Client: What chemical problem does this site on McrC, the 5-methylcytosine restriction system specificity protein from Paracoccaceae, pose for a minibinder?

Consultant: It mixes greasy helical surface with charged side chains and loop backbone, so a binder must cover nonpolar groups without stranding polar ones. All structures and binding verdicts here come from modeling, with nothing measured.

Client: The target, possibly one domain of the protein, is: MNSGEWFFRFFILDHFSHHAIHLNNWSEIPRPPLFLSDRHQQTSAGSIDGHALLFEMNTLFENYVARLLPRALAGSGLRVVAQGGHRDCLFEGETGRFRTKPDVIIRQGERVVMVIDTKWKRMTPQIDDPKQGVSQGDVYQLMAYSQLYDCPNVMLLYPHHGALPPDPICTRYAIGARDSAAILSVATLNVTGASQRHVLDLMRLIEQSLSIPTAMHPVLAAQS

Our first template, the 63-residue design to beat, is: DDEDEEEEEDEEELREMLEEVDEDDFDEDELLALMLRAAKSGKISALRRPYRKYQRFLRRKRR

Co-folded model of the target and the binder:
Amino acid sequence: MNSGEWFFRFFILDHFSHHAIHLNNWSEIPRPPLFLSDRHQQTSAGSIDGHALLFEMNTLFENYVARLLPRALAGSGLRVVAQGGHRDCLFEGETGRFRTKPDVIIRQGERVVMVIDTKWKRMTPQIDDPKQGVSQGDVYQLMAYSQLYDCPNVMLLYPHHGALPPDPICTRYAIGARDSAAILSVATLNVTGASQRHVLDLMRLIEQSLSIPTAMHPVLAAQS
Amino acid sequence: DDEDEEEEEDEEELREMLEEVDEDDFDEDELLALMLRAAKSGKISALRRPYRKYQRFLRRKRR
Repeated sequence: MNSGEWFFRFFILDHFSHHAIHLNNWSEIPRPPLFLSDRHQQTSAGSIDGHALLFEMNTLFENYVARLLPRALAGSGLRVVAQGGHRDCLFEGETGRFRTKPDVIIRQGERVVMVIDTKWKRMTPQIDDPKQGVSQGDVYQLMAYSQLYDCPNVMLLYPHHGALPPDPICTRYAIGARDSAAILSVATLNVTGASQRHVLDLMRLIEQSLSIPTAMHPVLAAQS
Repeated sequence: DDEDEEEEEDEEELREMLEEVDEDDFDEDELLALMLRAAKSGKISALRRPYRKYQRFLRRKRR
């Protein structure tokens, strides 16, 4: 039952503590430390290398999801764009500033139908925390994505674990108003098993989130 | 009977699977999947070698 073992141990020394929750508003929570950025690699003290490896897990998870989604959506008519610097939050005259870079954008034609950000973080079961450990900064970011991209479905995607219910969509929130048609979903991907299973799980997750009527798309793209 | 005991993946099995990854033969998606499973299980020592293989693969691919 010691879930803390999932991520990293060196924060165990302050492990107990409310501090972890206060620690990172922007970077979320107790991030598993993986290697720091490449610019930090050359410092190579041995224990630092192990911690930096844990910090890179967010990037690995994001990259994995971004690699699998095109396979999951093959034949669906949906197109996946990873790490696109698309729209700016603010304009100074004609110059855009504060460009957004969602982890993944899914388009149908020119319309953005979903924006997904991945987070390598252990979610808290809802009975223990109604917000499930989701950071408010991530919520604000996804709300901004929904508006900037005129996108009705935005998602925060976390790894599943056994203390969570089996439904991969943990919670759906209406954005901005109780009757809003725009939805923020908090969802999980189970990373046990092999990539083919994960592709199928992602396909179902996206279908569920978009309410696509057919699990097997008519192969419009696959047969060409 | 198999509920994937997601919190307790067998470390020996993970290490064996990670050792079977060969730089000449590996599938990037499978290596990433194995590394994520190992990280989820807290097996940091099992990540070091596969992560180095992955970095070398990325450098060769960039050429």

What does swapping the binder's isoleucine 44 to arginine do?

Consultant: Predicted affinity falls sharply. Ile44, in the third helix, rests against target Leu54, and with arginine the binder has no reliable placement. A charge probably suits that oily spot poorly.

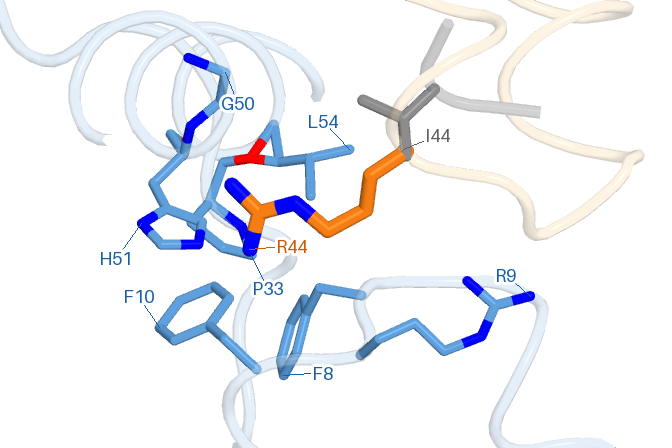
Isoleucine 44 to arginine, overlaid on the template's pose near target Gly50, His51 and Leu54, with the old side chain gray, the new orange and target residues blue. Only one of the repeated predictions is pictured each time, with dashes for its possible hydrogen bonds; the text goes by what most predictions agree on, which may be fewer bonds.

Client: How about glutamate 3 to leucine, alanine 33 to asparagine and leucine 47 to alanine together?

Consultant: That mutant ranks higher and becomes the template. In the second helix, Ala33 simply lay against target Tyr64. Asn33 keeps that contact while its amide hydrogen-bonds to Tyr64 and the target's Gly193 backbone. Position 47 now only grazes target Leu53, and loop position 3 makes no lasting contact either way.

The binder also shifts: its Asp10 bonds to the Gly193 backbone, its Arg37 meets Gly193, and its Leu32 reaches target Asn63, while its Asp29 leaves target Leu68. Asparagine is a plausible contributor, but the swaps' effects cannot be separated.

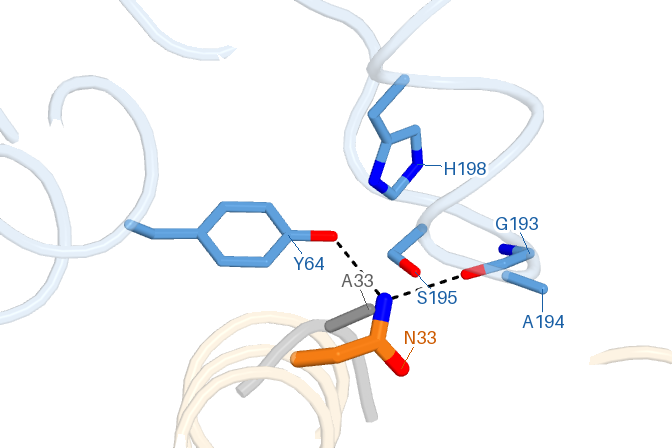
Alanine 33 to asparagine, with target Tyr64 and Gly193.

Client: And glutamate 28 to arginine?

Consultant: It comes out far behind in the prediction. Glu28, in the second helix, forms a salt bridge with target Arg67. The mutant finds no convincing pose, presumably because attraction turns into repulsion.

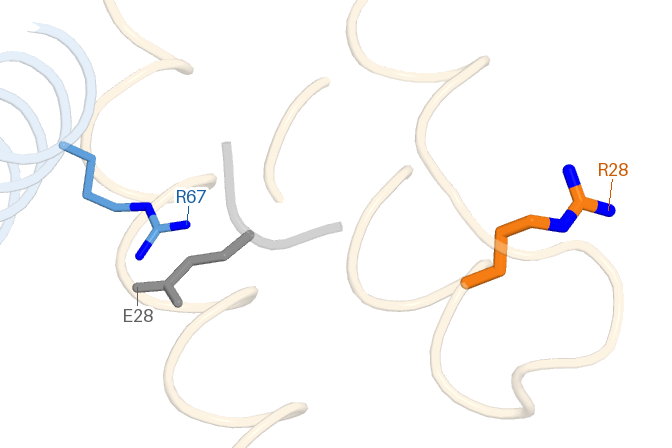
Glutamate 28 to arginine, overlaid on the template's pose beside target Arg67.

Client: What if we combine arginine 37 to tyrosine, isoleucine 44 to glutamate and lysine 61 to glutamate?

Consultant: The combination ranks much lower, with no dependable pose. In the template, Arg37 touches target Gly193, Ile44 nestles against target Leu53, Leu54 and Met57, and Lys61 sits near the like charge of target Arg67. Relieving that repulsion looks sensible, but a carboxylate among the greasy residues could outweigh it. No single swap can be blamed.

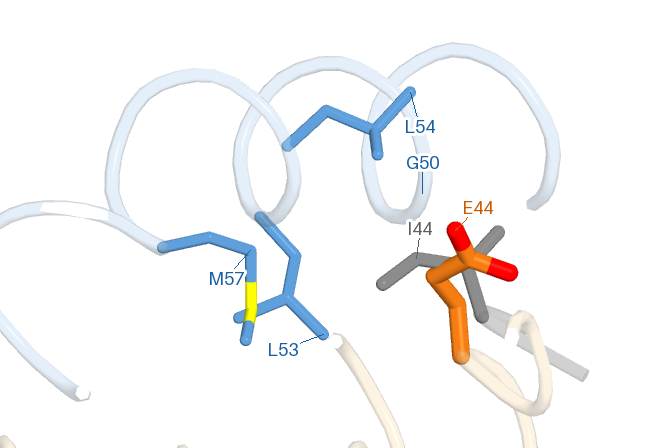
Isoleucine 44 to glutamate, overlaid on the template's pose by target Leu53, Leu54 and Met57.

Client: Leucine 32 to proline?

Consultant: Predicted affinity drops steeply, and the binding arrangement becomes uncertain. Leu32 covers target Leu60, Asn63 and Tyr64. Proline has less reach and no backbone NH, so it probably both weakens the packing and distorts the second helix.

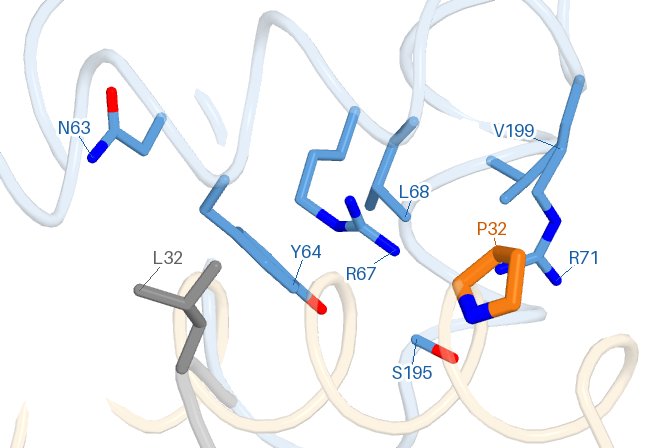
Leucine 32 to proline, overlaid on the template's pose near target Asn63 and Tyr64.

Client: Take methionine 35 to alanine, lysine 40 to glutamate and isoleucine 44 to arginine.

Consultant: This mutant ranks far lower and has no trustworthy placement. Met35 lies on target Leu60. Lys40 hydrogen-bonds to target Asn190 and the His160 backbone, while leaning on Val191 and Thr192. Alanine offers less surface, and glutamate cannot donate those bonds. However, arginine 44 alone already does heavy damage in the starting design, so the other swaps' costs are unclear.

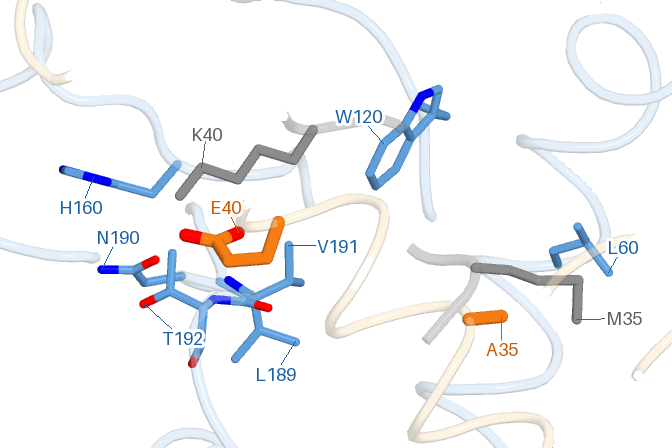
Lysine 40 to glutamate and methionine 35 to alanine, overlaid on the template's pose with target Leu60, His160 and Asn190.

Client: How does glutamate 28 to aspartate fare?

Consultant: It lands far behind in the prediction, without a settled pose. Aspartate keeps the charge but is one carbon shorter, so Glu28's packing and salt bridge with target Arg67 seem to depend on reach too.

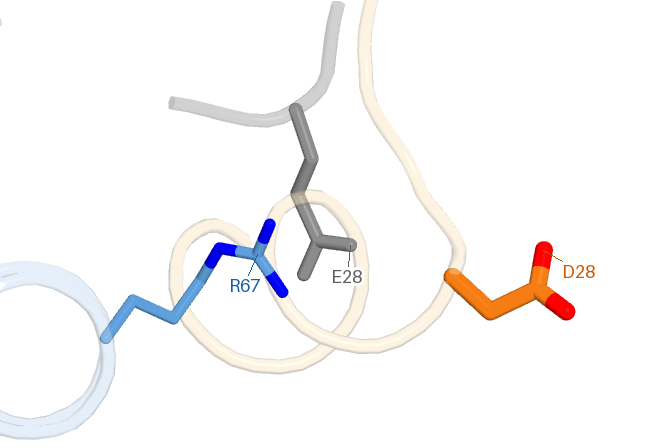
Glutamate 28 to aspartate, overlaid on the template's pose beside target Arg67.

Client: Next door, aspartate 29 to serine?

Consultant: A large fall in predicted affinity follows. Asp29 pairs with both Arg67 and Arg71 of the target. Neutral serine can form neither salt bridge, which may be why the model cannot place this mutant securely.

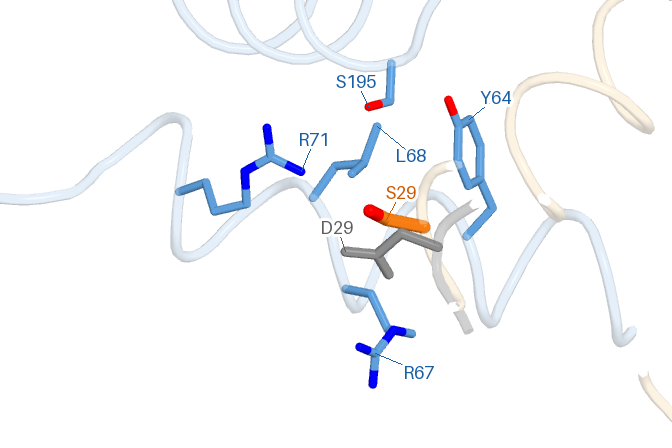
Aspartate 29 to serine, overlaid on the template's pose near target Arg67 and Arg71.

Client: What about tyrosine 54 to phenylalanine?

Consultant: It ranks much lower, and its pose is in doubt. In the third helix, Tyr54 rests on target Leu60 and hydrogen-bonds to target Asn63. Phenylalanine lacks only the hydroxyl, suggesting that this polar link matters beyond the ring's packing.

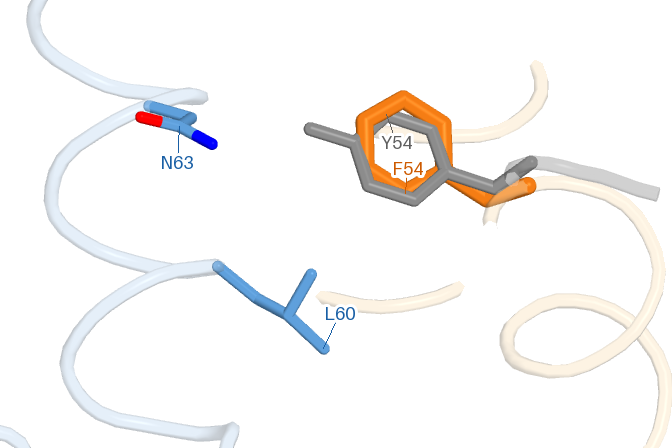
Tyrosine 54 to phenylalanine, overlaid on the template's pose with target Leu60 and Asn63.

Client: Arginine 37 to tryptophan?

Consultant: Predicted affinity plunges, and no clear pose emerges. Arg37, in the second helix, lies against target Gly193. A rigid ring may fit beside that loop less easily than a flexible chain, though this modest contact hardly explains so large a loss.

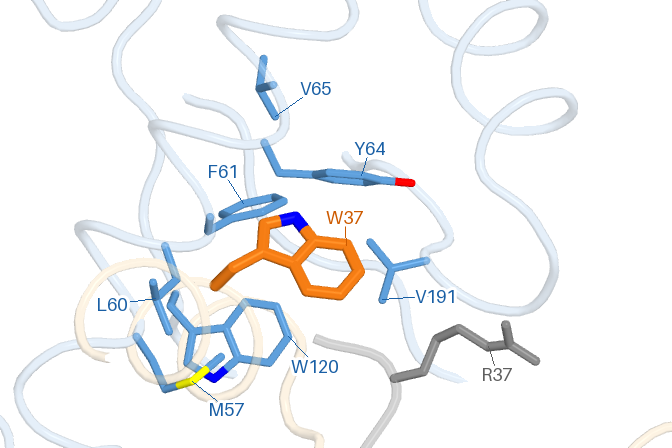
Arginine 37 to tryptophan, overlaid on the template's pose with target Tyr64, Trp120 and Val191.

Client: And alanine 47 to phenylalanine?

Consultant: The prediction puts it far behind. Ala47, in the third helix, just brushes target Leu53, and the mutant has no assured binding position. Leucine fits here in the starting design, so the trouble may be the ring's bulk and stiffness.

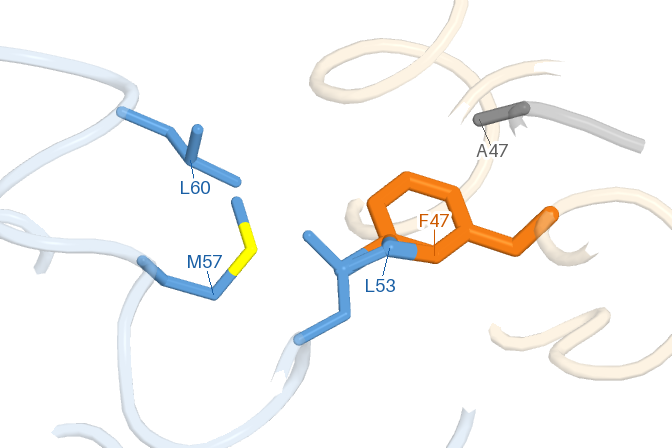
Alanine 47 to phenylalanine, with target Leu53, Met57 and Leu60.

Client: Consider aspartate 10 to serine, asparagine 33 to threonine and arginine 37 to asparagine.

Consultant: Together they rank far lower, leaving the pose unresolved. All three original residues meet target Gly193: Asp10 and Asn33 bond to its backbone, and Arg37 presses against it. Asp10 also touches target Thr192, and Asn33 bonds to target Tyr64. Shorter replacements may fall short of these partners, but their individual shares are unknown.

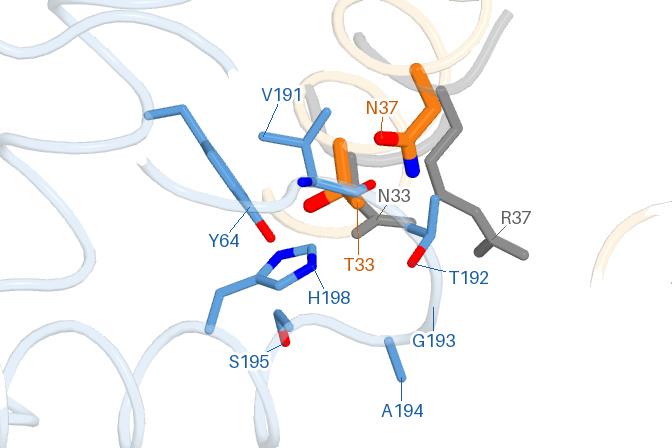
Asparagine 33 to threonine and arginine 37 to asparagine, overlaid on the template's pose near target Tyr64 and Gly193.

Client: Glutamate 28 to tryptophan?

Consultant: Here predicted affinity falls a long way, with no credible pose. Tryptophan could in principle stack on target Arg67, but cannot replace the salt bridge. Alongside the arginine and aspartate results, this suggests the position needs both negative charge and length.

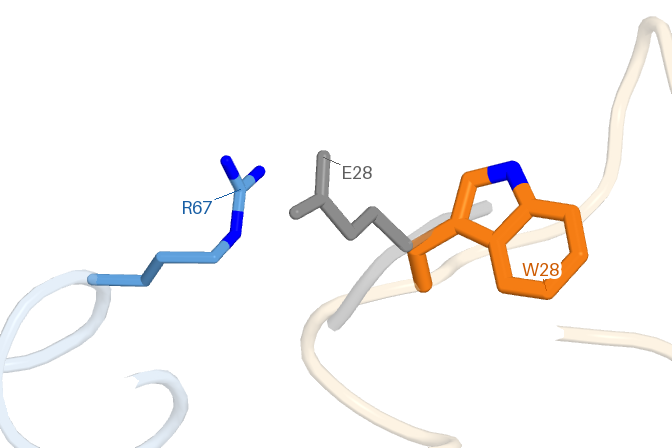
Glutamate 28 to tryptophan, overlaid on the template's pose beside target Arg67.

Client: What happens with serine 45 to glutamate?

Consultant: It comes out ahead in the prediction and is carried forward as the template. Ser45, in the third helix, has no persistent target contact, while Glu45 only skims target Gly50 as the binder shifts. Glutamate generally favors helices more than serine does, but the contacts don't explain the gain.

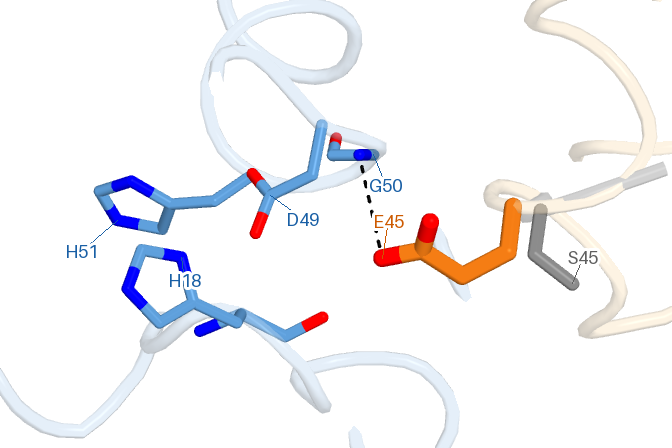
Serine 45 to glutamate, with target Asp49, Gly50 and His51.

Client: And aspartate 29 to glutamate?

Consultant: That ranks far lower. Glu29 keeps the salt bridge to target Arg71, touches target Leu68 and hydrogen-bonds to target Ser195, but loses Arg67. The pose shifts, and binder Tyr51 leaves target Glu56. Given the serine result too, a short acid engaging both arginines seems worth more than these new contacts.

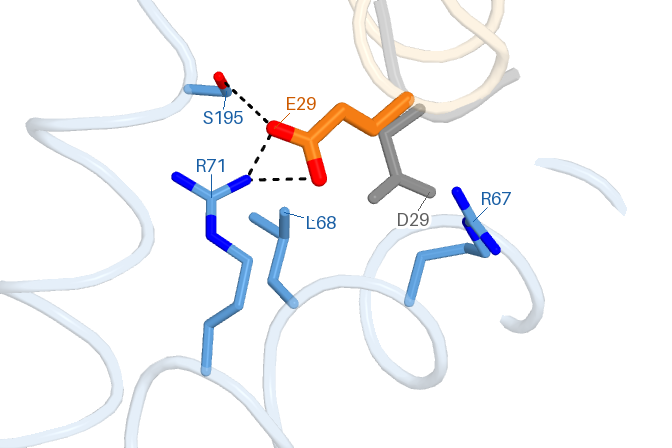
Aspartate 29 to glutamate, with the old binder overlaid on the new pose near target Arg67, Arg71 and Ser195.

Client: Which design is best overall?

Consultant: The one carrying glutamate 3 to leucine, alanine 33 to asparagine, serine 45 to glutamate and leucine 47 to alanine. It ranks far higher than the start, with a confidently modeled interface.

Its sequence is: DDLDEEEEEDEEELREMLEEVDEDDFDEDELLNLMLRAAKSGKIEAARRPYRKYQRFLRRKRR

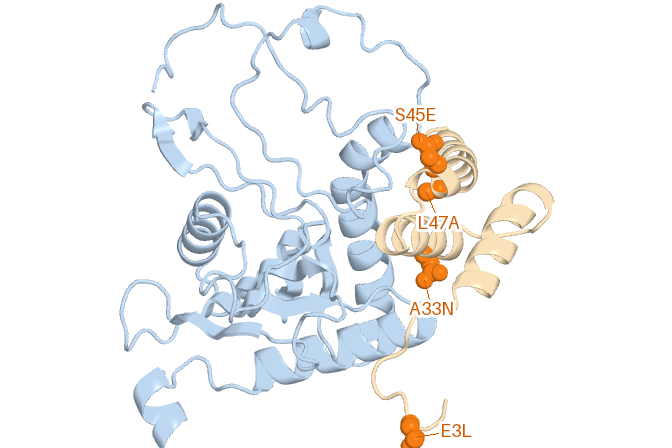
The whole final complex, with the target pale blue, the binder pale orange and side chains differing from the start as orange spheres.

Client: So what does this target want from a binder?

Consultant: The predictions favor nonpolar Leu32, Met35, Leu36, Ala39 and Ile44 over the target's greasy surface, running from Leu53 to Tyr64 and including Trp120. The binder's Tyr51 and Tyr54 add coverage, with the latter's hydroxyl reaching target Asn63. Target Arg67 and Arg71 call for precisely sized acids: glutamate at binder position 28 and aspartate at 29.

The target loop from Asn190 to Gly193 favors hydrogen-bonding partners, supplied by Asn33, Arg37 and Lys40 and, in the final pose, the binder's Glu7 and Glu9. Glutamate is preferred over serine at 45, for unclear reasons. The predictions argue against charge at 44, proline at 32, large rings at 37 or 47, and assuming that a similar side chain will do at 28, 29 or 54.